# Nanobody design against a DUF86 domain-containing protein

The target is a DUF86 domain-containing protein from Nitrobacteraceae.

Target sequence: MPGRDRHCRTARSGRCRPHPDGSCAVAVSRRSVLDWLNDIIAWGERLEGHLAGVSYEGFLNDPKTQDAAAKCAEAIGVAANELAKLDPTLEARFPELQLGLAYRARNKLSHGYYMVEQQIVWTTVTISIPQTVAAARRAKYLF

Starting nanobody: EVQLVESGGGVVQPGGSLRLSCVASRIISTDDLIAWYRQTPGNQRDWLATIQYSGAKHYADSVKGRFTVSRDNAKNTVYLQMNSLRPEDTALYYCRDIFDDYWGQGTLVTVSS

All structures and binding changes described here are computed predictions, and none has been checked by experiment.

1. What does the swap Q52M, in the binder's CDR2, do? Predicted binding stays about the same. Q52 rests against target L101 and hydrogen-bonds to S128, whereas methionine lies against target I127 and S128. Elsewhere, binder D32 gains a salt bridge to target R104, while binder Y37 and I98 lose hydrogen bonds to target E117 and K108. The gains and losses may cancel, and the starting design remains the current lead.

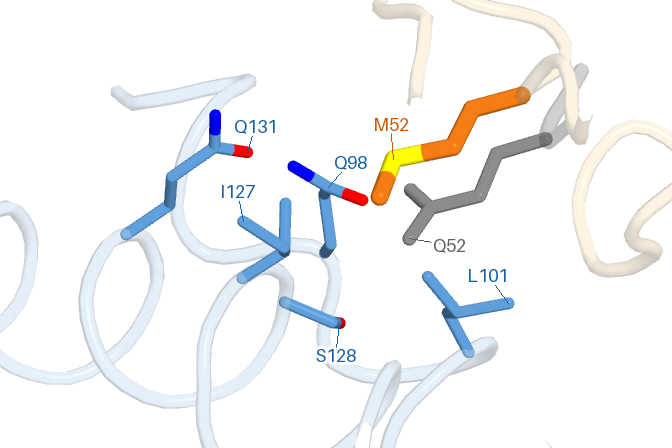
Q52M near target L101, I127 and S128, with the old side chain gray, the new one orange and target residues blue. Each close-up shows one of several predicted models, with close polar atoms joined by dashes; the discussion ignores those that don't recur across predictions.

2. How does a candidate with D31S in CDR1 and D100S in CDR3 fare? The modelled interface deteriorates. Binder D31 sits against target G100, L101 and R104 and hydrogen-bonds to the L101 backbone, while binder D100 forms a salt bridge with R104. Serine cannot supply that charge pairing, but the candidate has no reliable placement on the target, and neither swap can be blamed alone.

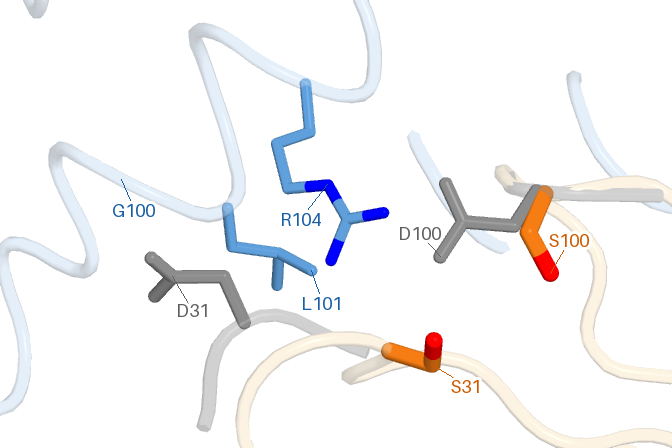
D31S and D100S, laid onto the current lead's pose, with target G100, L101 and R104.

3. What follows from F99E in CDR3? This swap is predicted to diminish binding. The F99 ring nestles among target L101, R104, A105 and K108. Glutamate might seem a match for the two basic residues, yet no dependable binding arrangement emerges. The patch probably favors a nonpolar partner, since arginine and lysine also offer long hydrocarbon stems.

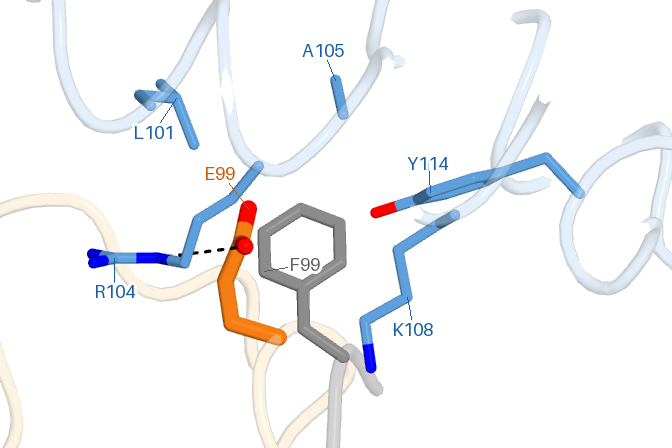
F99E with target L101, R104, A105 and K108.

4. And if the same position stays hydrophobic, with F99I? The modelled interaction gets weaker. The new contacts are uncertain, but greasiness alone appears insufficient. A smaller, branched side chain may not cover the target's surface from L101 to K108 as a flat ring does.

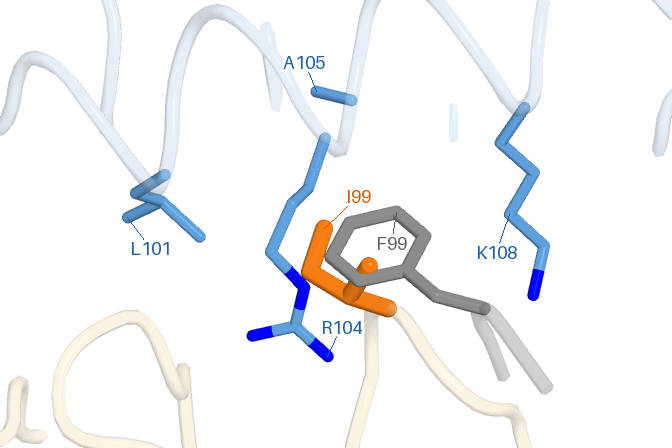
F99I beside target L101, R104, A105 and K108.

5. What is the effect of D31Y in CDR1? It is predicted to diminish binding. D31 lies close to target E91, so removing its charge could relieve repulsion. However, tyrosine is much larger and may not reproduce the close fit at target G100 or the hydrogen bond to the L101 backbone. This is an inference, as the candidate cannot be placed with confidence.

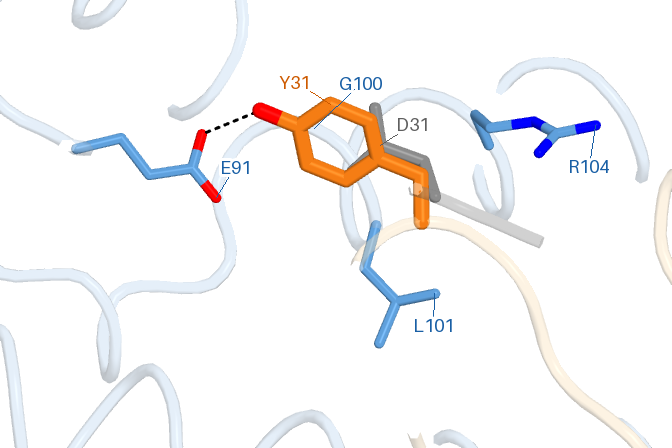
D31Y with target E91, G100, L101 and R104.

6. What happens one residue along, with D32S? The modelled interface is essentially unchanged. Aspartate and serine both only graze target L101 and R104, so the charge seems to matter little in this design. The swap is not kept.

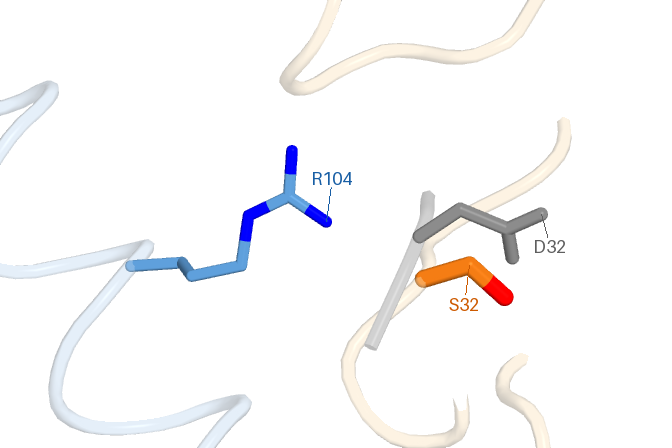
D32S beside target R104.

7. How do two tryptophans, D31W and F99W, affect the complex? Together they make the modelled interaction weaker, leaving no trustworthy binding geometry. Both original residues lean on target L101 and R104, and two larger side chains may crowd that shared surface. The effect of F99W alone remains unknown.

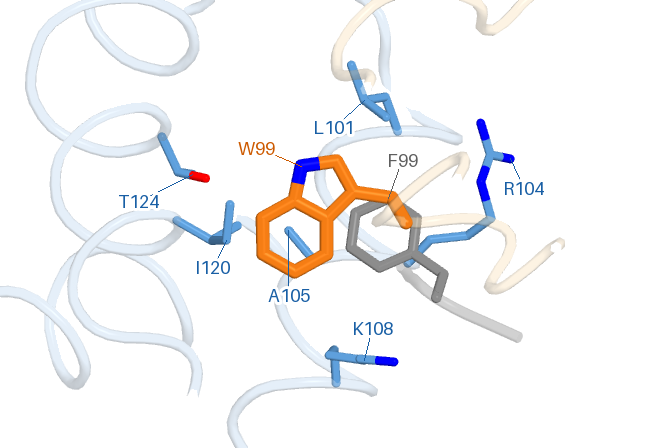
F99W with target L101, R104, A105, K108, I120 and T124.

8. What comes of D32F in CDR1? The modelled interface deteriorates, and the binder's position becomes uncertain. The light contact that D32 makes with target L101 and R104 does not explain this. Since serine is tolerated here, the ring's bulk or hydrophobicity is a likelier cause than the lost charge.

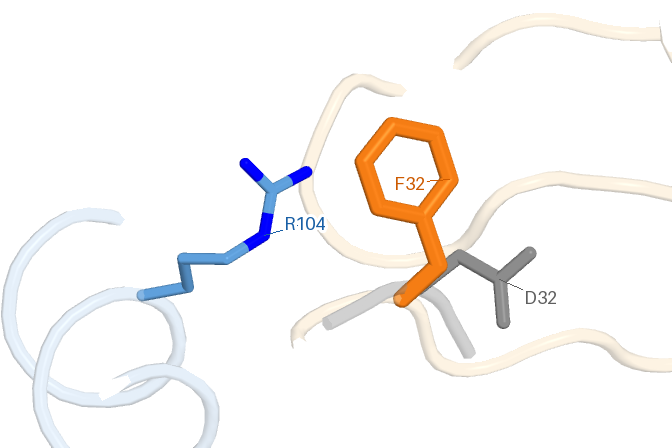
D32F beside target R104.

9. Does D101N, in CDR3, change anything? Yes, it is predicted to diminish binding. Binder D101 only brushes target K108, and asparagine is similar in size but neutral. The charge might provide longer-range attraction or help shape the loop, but with no reliable structure for the candidate, the contacts leave this unexplained.

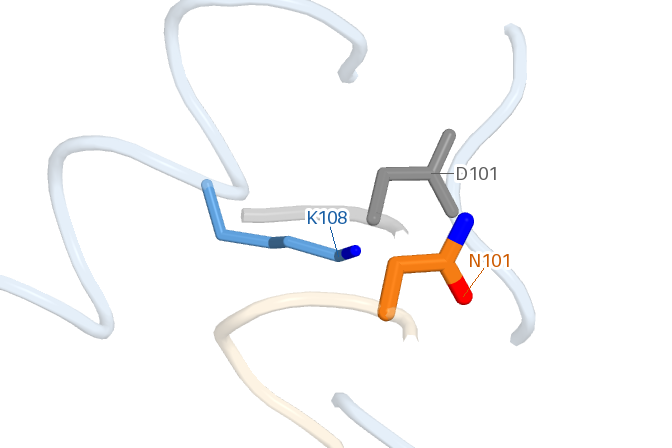
D101N near target K108.

10. What does reversing a CDR1 charge with D31R do? The modelled interaction gets weaker. Arginine could in principle pair with target E91, but it would also sit near target R104, and no convincing arrangement is found. Taken with D31Y, this suggests that aspartate's compact fit and its bond to the target backbone outweigh the nearby like charge.

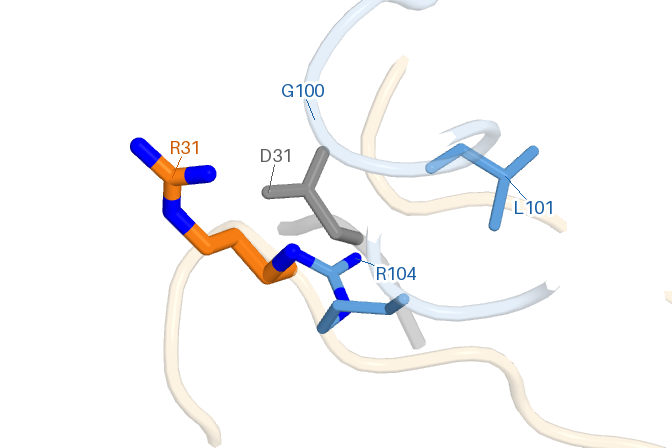
D31R with target G100, L101 and R104.

11. How does S54K in CDR2 turn out? Predicted binding holds about level. S54 has no consistent partner on the target, while lysine reaches target E91 and forms a salt bridge. Such a pair at the rim may barely repay the cost of shedding water and restraining a flexible side chain. The swap is not carried forward.

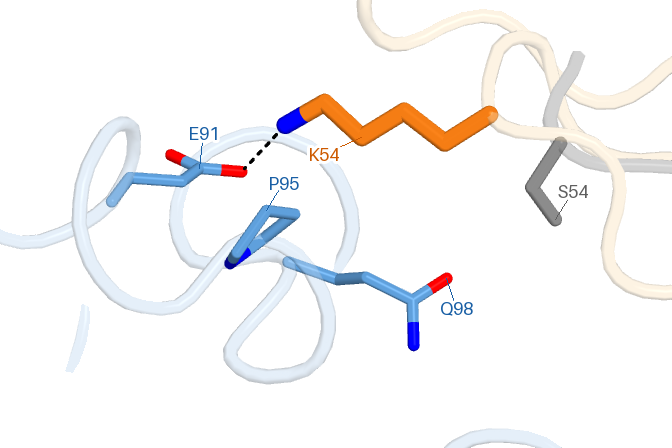
S54K with target E91, P95 and Q98.

12. What about S29E in CDR1 together with F99Q in CDR3? The pair is predicted to diminish binding. In the current lead, S29 hydrogen-bonds to target R104 and F99 covers the adjoining patch, but the replacements' contacts cannot be established. Losing the ring is a plausible cause, given F99E and F99I, though S29E may contribute.

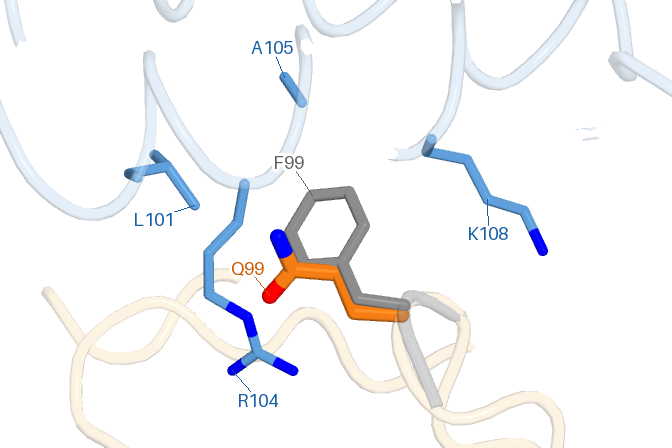
F99Q, laid onto the current lead's pose, with target L101, R104, A105 and K108.

13. What results from adding a methyl group with S29T? The modelled interaction is about as strong as before. Threonine keeps a hydroxyl but loses the hydrogen bond to target R104 and makes no lasting contact in its place, so that bond appears dispensable. The starting design is still the current lead.

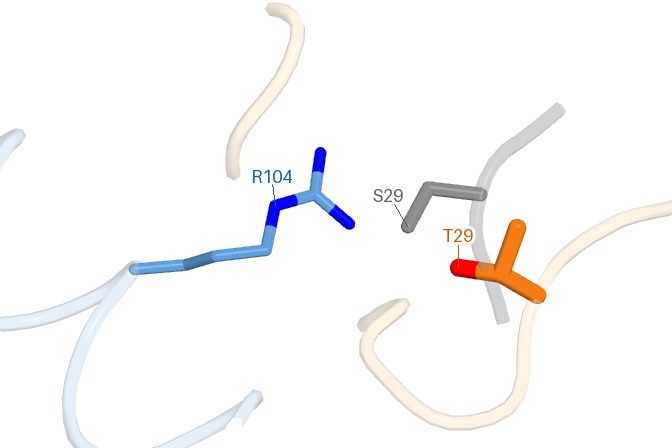
S29T near target R104.

14. How does a candidate combining Q52L in CDR2 with I98V in CDR3 compare? The modelled interface improves. L52 stays against target L101 and replaces the hydrogen bond to S128 with packing. V98 keeps the contact with target I120, but the backbone hydrogen bond to K108 disappears. Meanwhile, binder H58 gains a hydrogen bond to target T123, and binder S29 loses its bond to R104. Leucine may suit the nonpolar surface at L101, although methionine brings no gain there and neither of these swaps is tested alone. Both are carried forward in the current lead.

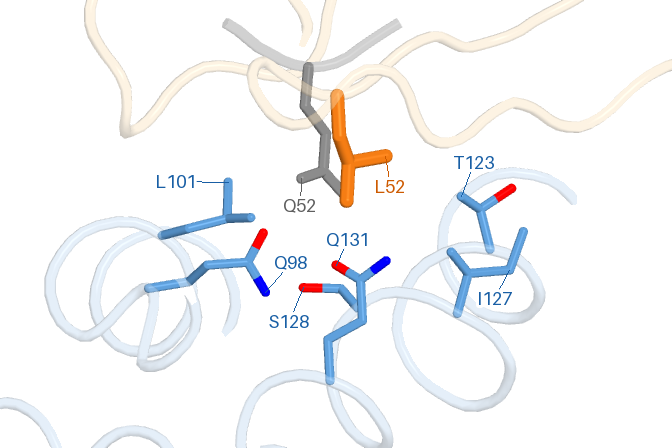
Q52L with target L101, T123, I127 and S128.

15. What does H58N in CDR2 do on this background? It is predicted to boost binding greatly. H58 lies against target W122, T123 and I127 and hydrogen-bonds to T123. The smaller asparagine keeps the I127 contact and hydrogen-bonds to target T126 instead. Binder L52 now also reaches I127, the backbone of binder T30 bonds to target Q98, and binder Y37 leaves target E117 to hydrogen-bond with Q119. These scattered changes suggest that a compact amide lets the whole binder settle more favorably against the helix. This candidate becomes the current lead.

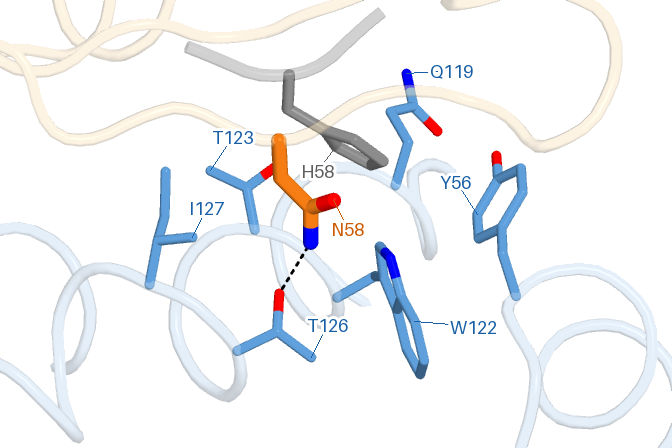
H58N with target W122, T123, T126 and I127.

16. What happens when D31S in CDR1 is paired with D101T in CDR3? The modelled interaction gets weaker. S31 keeps a backbone hydrogen bond to target R104 but loses aspartate's packing against G100 and L101 and its bond to the L101 backbone. Binder T101 skims target K108, where D101 has no stable contact in the current lead. Elsewhere in the binder, T30 switches from target Q98 to E91, L52 trades target L101 for Q131, and D97 replaces D100 in a salt bridge with target R104. Poorer coverage of target L101 may be the cause, but the two swaps cannot be separated. Neither is kept.

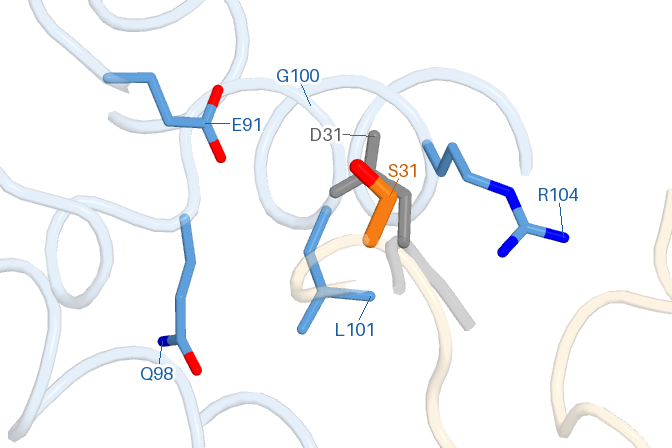
D31S with target E91, Q98, G100, L101 and R104.

The best design overall is candidate 15, which carries Q52L, H58N and I98V. Its predicted binding is far stronger than that of the starting nanobody, and its interface is modelled with moderate confidence.

Final sequence: EVQLVESGGGVVQPGGSLRLSCVASRIISTDDLIAWYRQTPGNQRDWLATILYSGAKNYADSVKGRFTVSRDNAKNTVYLQMNSLRPEDTALYYCRDVFDDYWGQGTLVTVSS

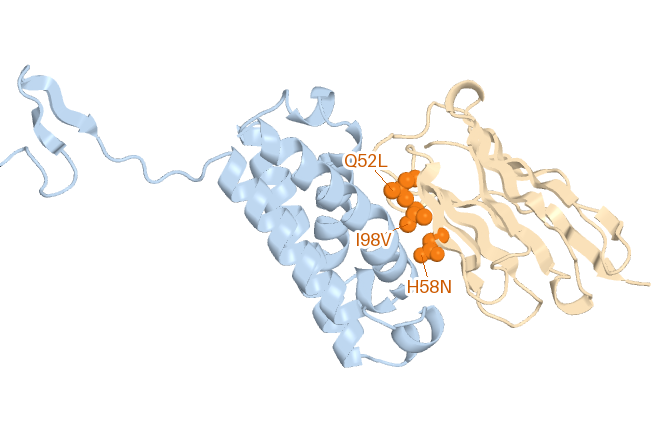
The whole final complex, with the target pale blue, the binder pale orange and the side chains from Q52L, H58N and I98V as orange spheres.

Against this target, the predictions favor nonpolar coverage of L101 and its neighbors, bordered by compact polar groups. Binder position 99 does best with phenylalanine against target L101, R104, A105 and K108, and position 31 with an aspartate that bonds to the L101 backbone. The clearest single gain comes from asparagine at binder position 58, bonding to target T126. Leucine at 52, against target L101, I127 and S128, and valine at 98, against I120, are favored as a pair.

In the final model, binder D32 and D100 also pair with target R104, binder R96 pairs with E117, and framework W47 rests on target Y56, Q119 and W122, although no candidate shows these contacts to be essential. The predictions argue against bulky residues at binder positions 31 and 32, removing the ring at 99 and neutralizing binder D101. They also show no clear reward for adding a salt bridge from position 54 to target E91.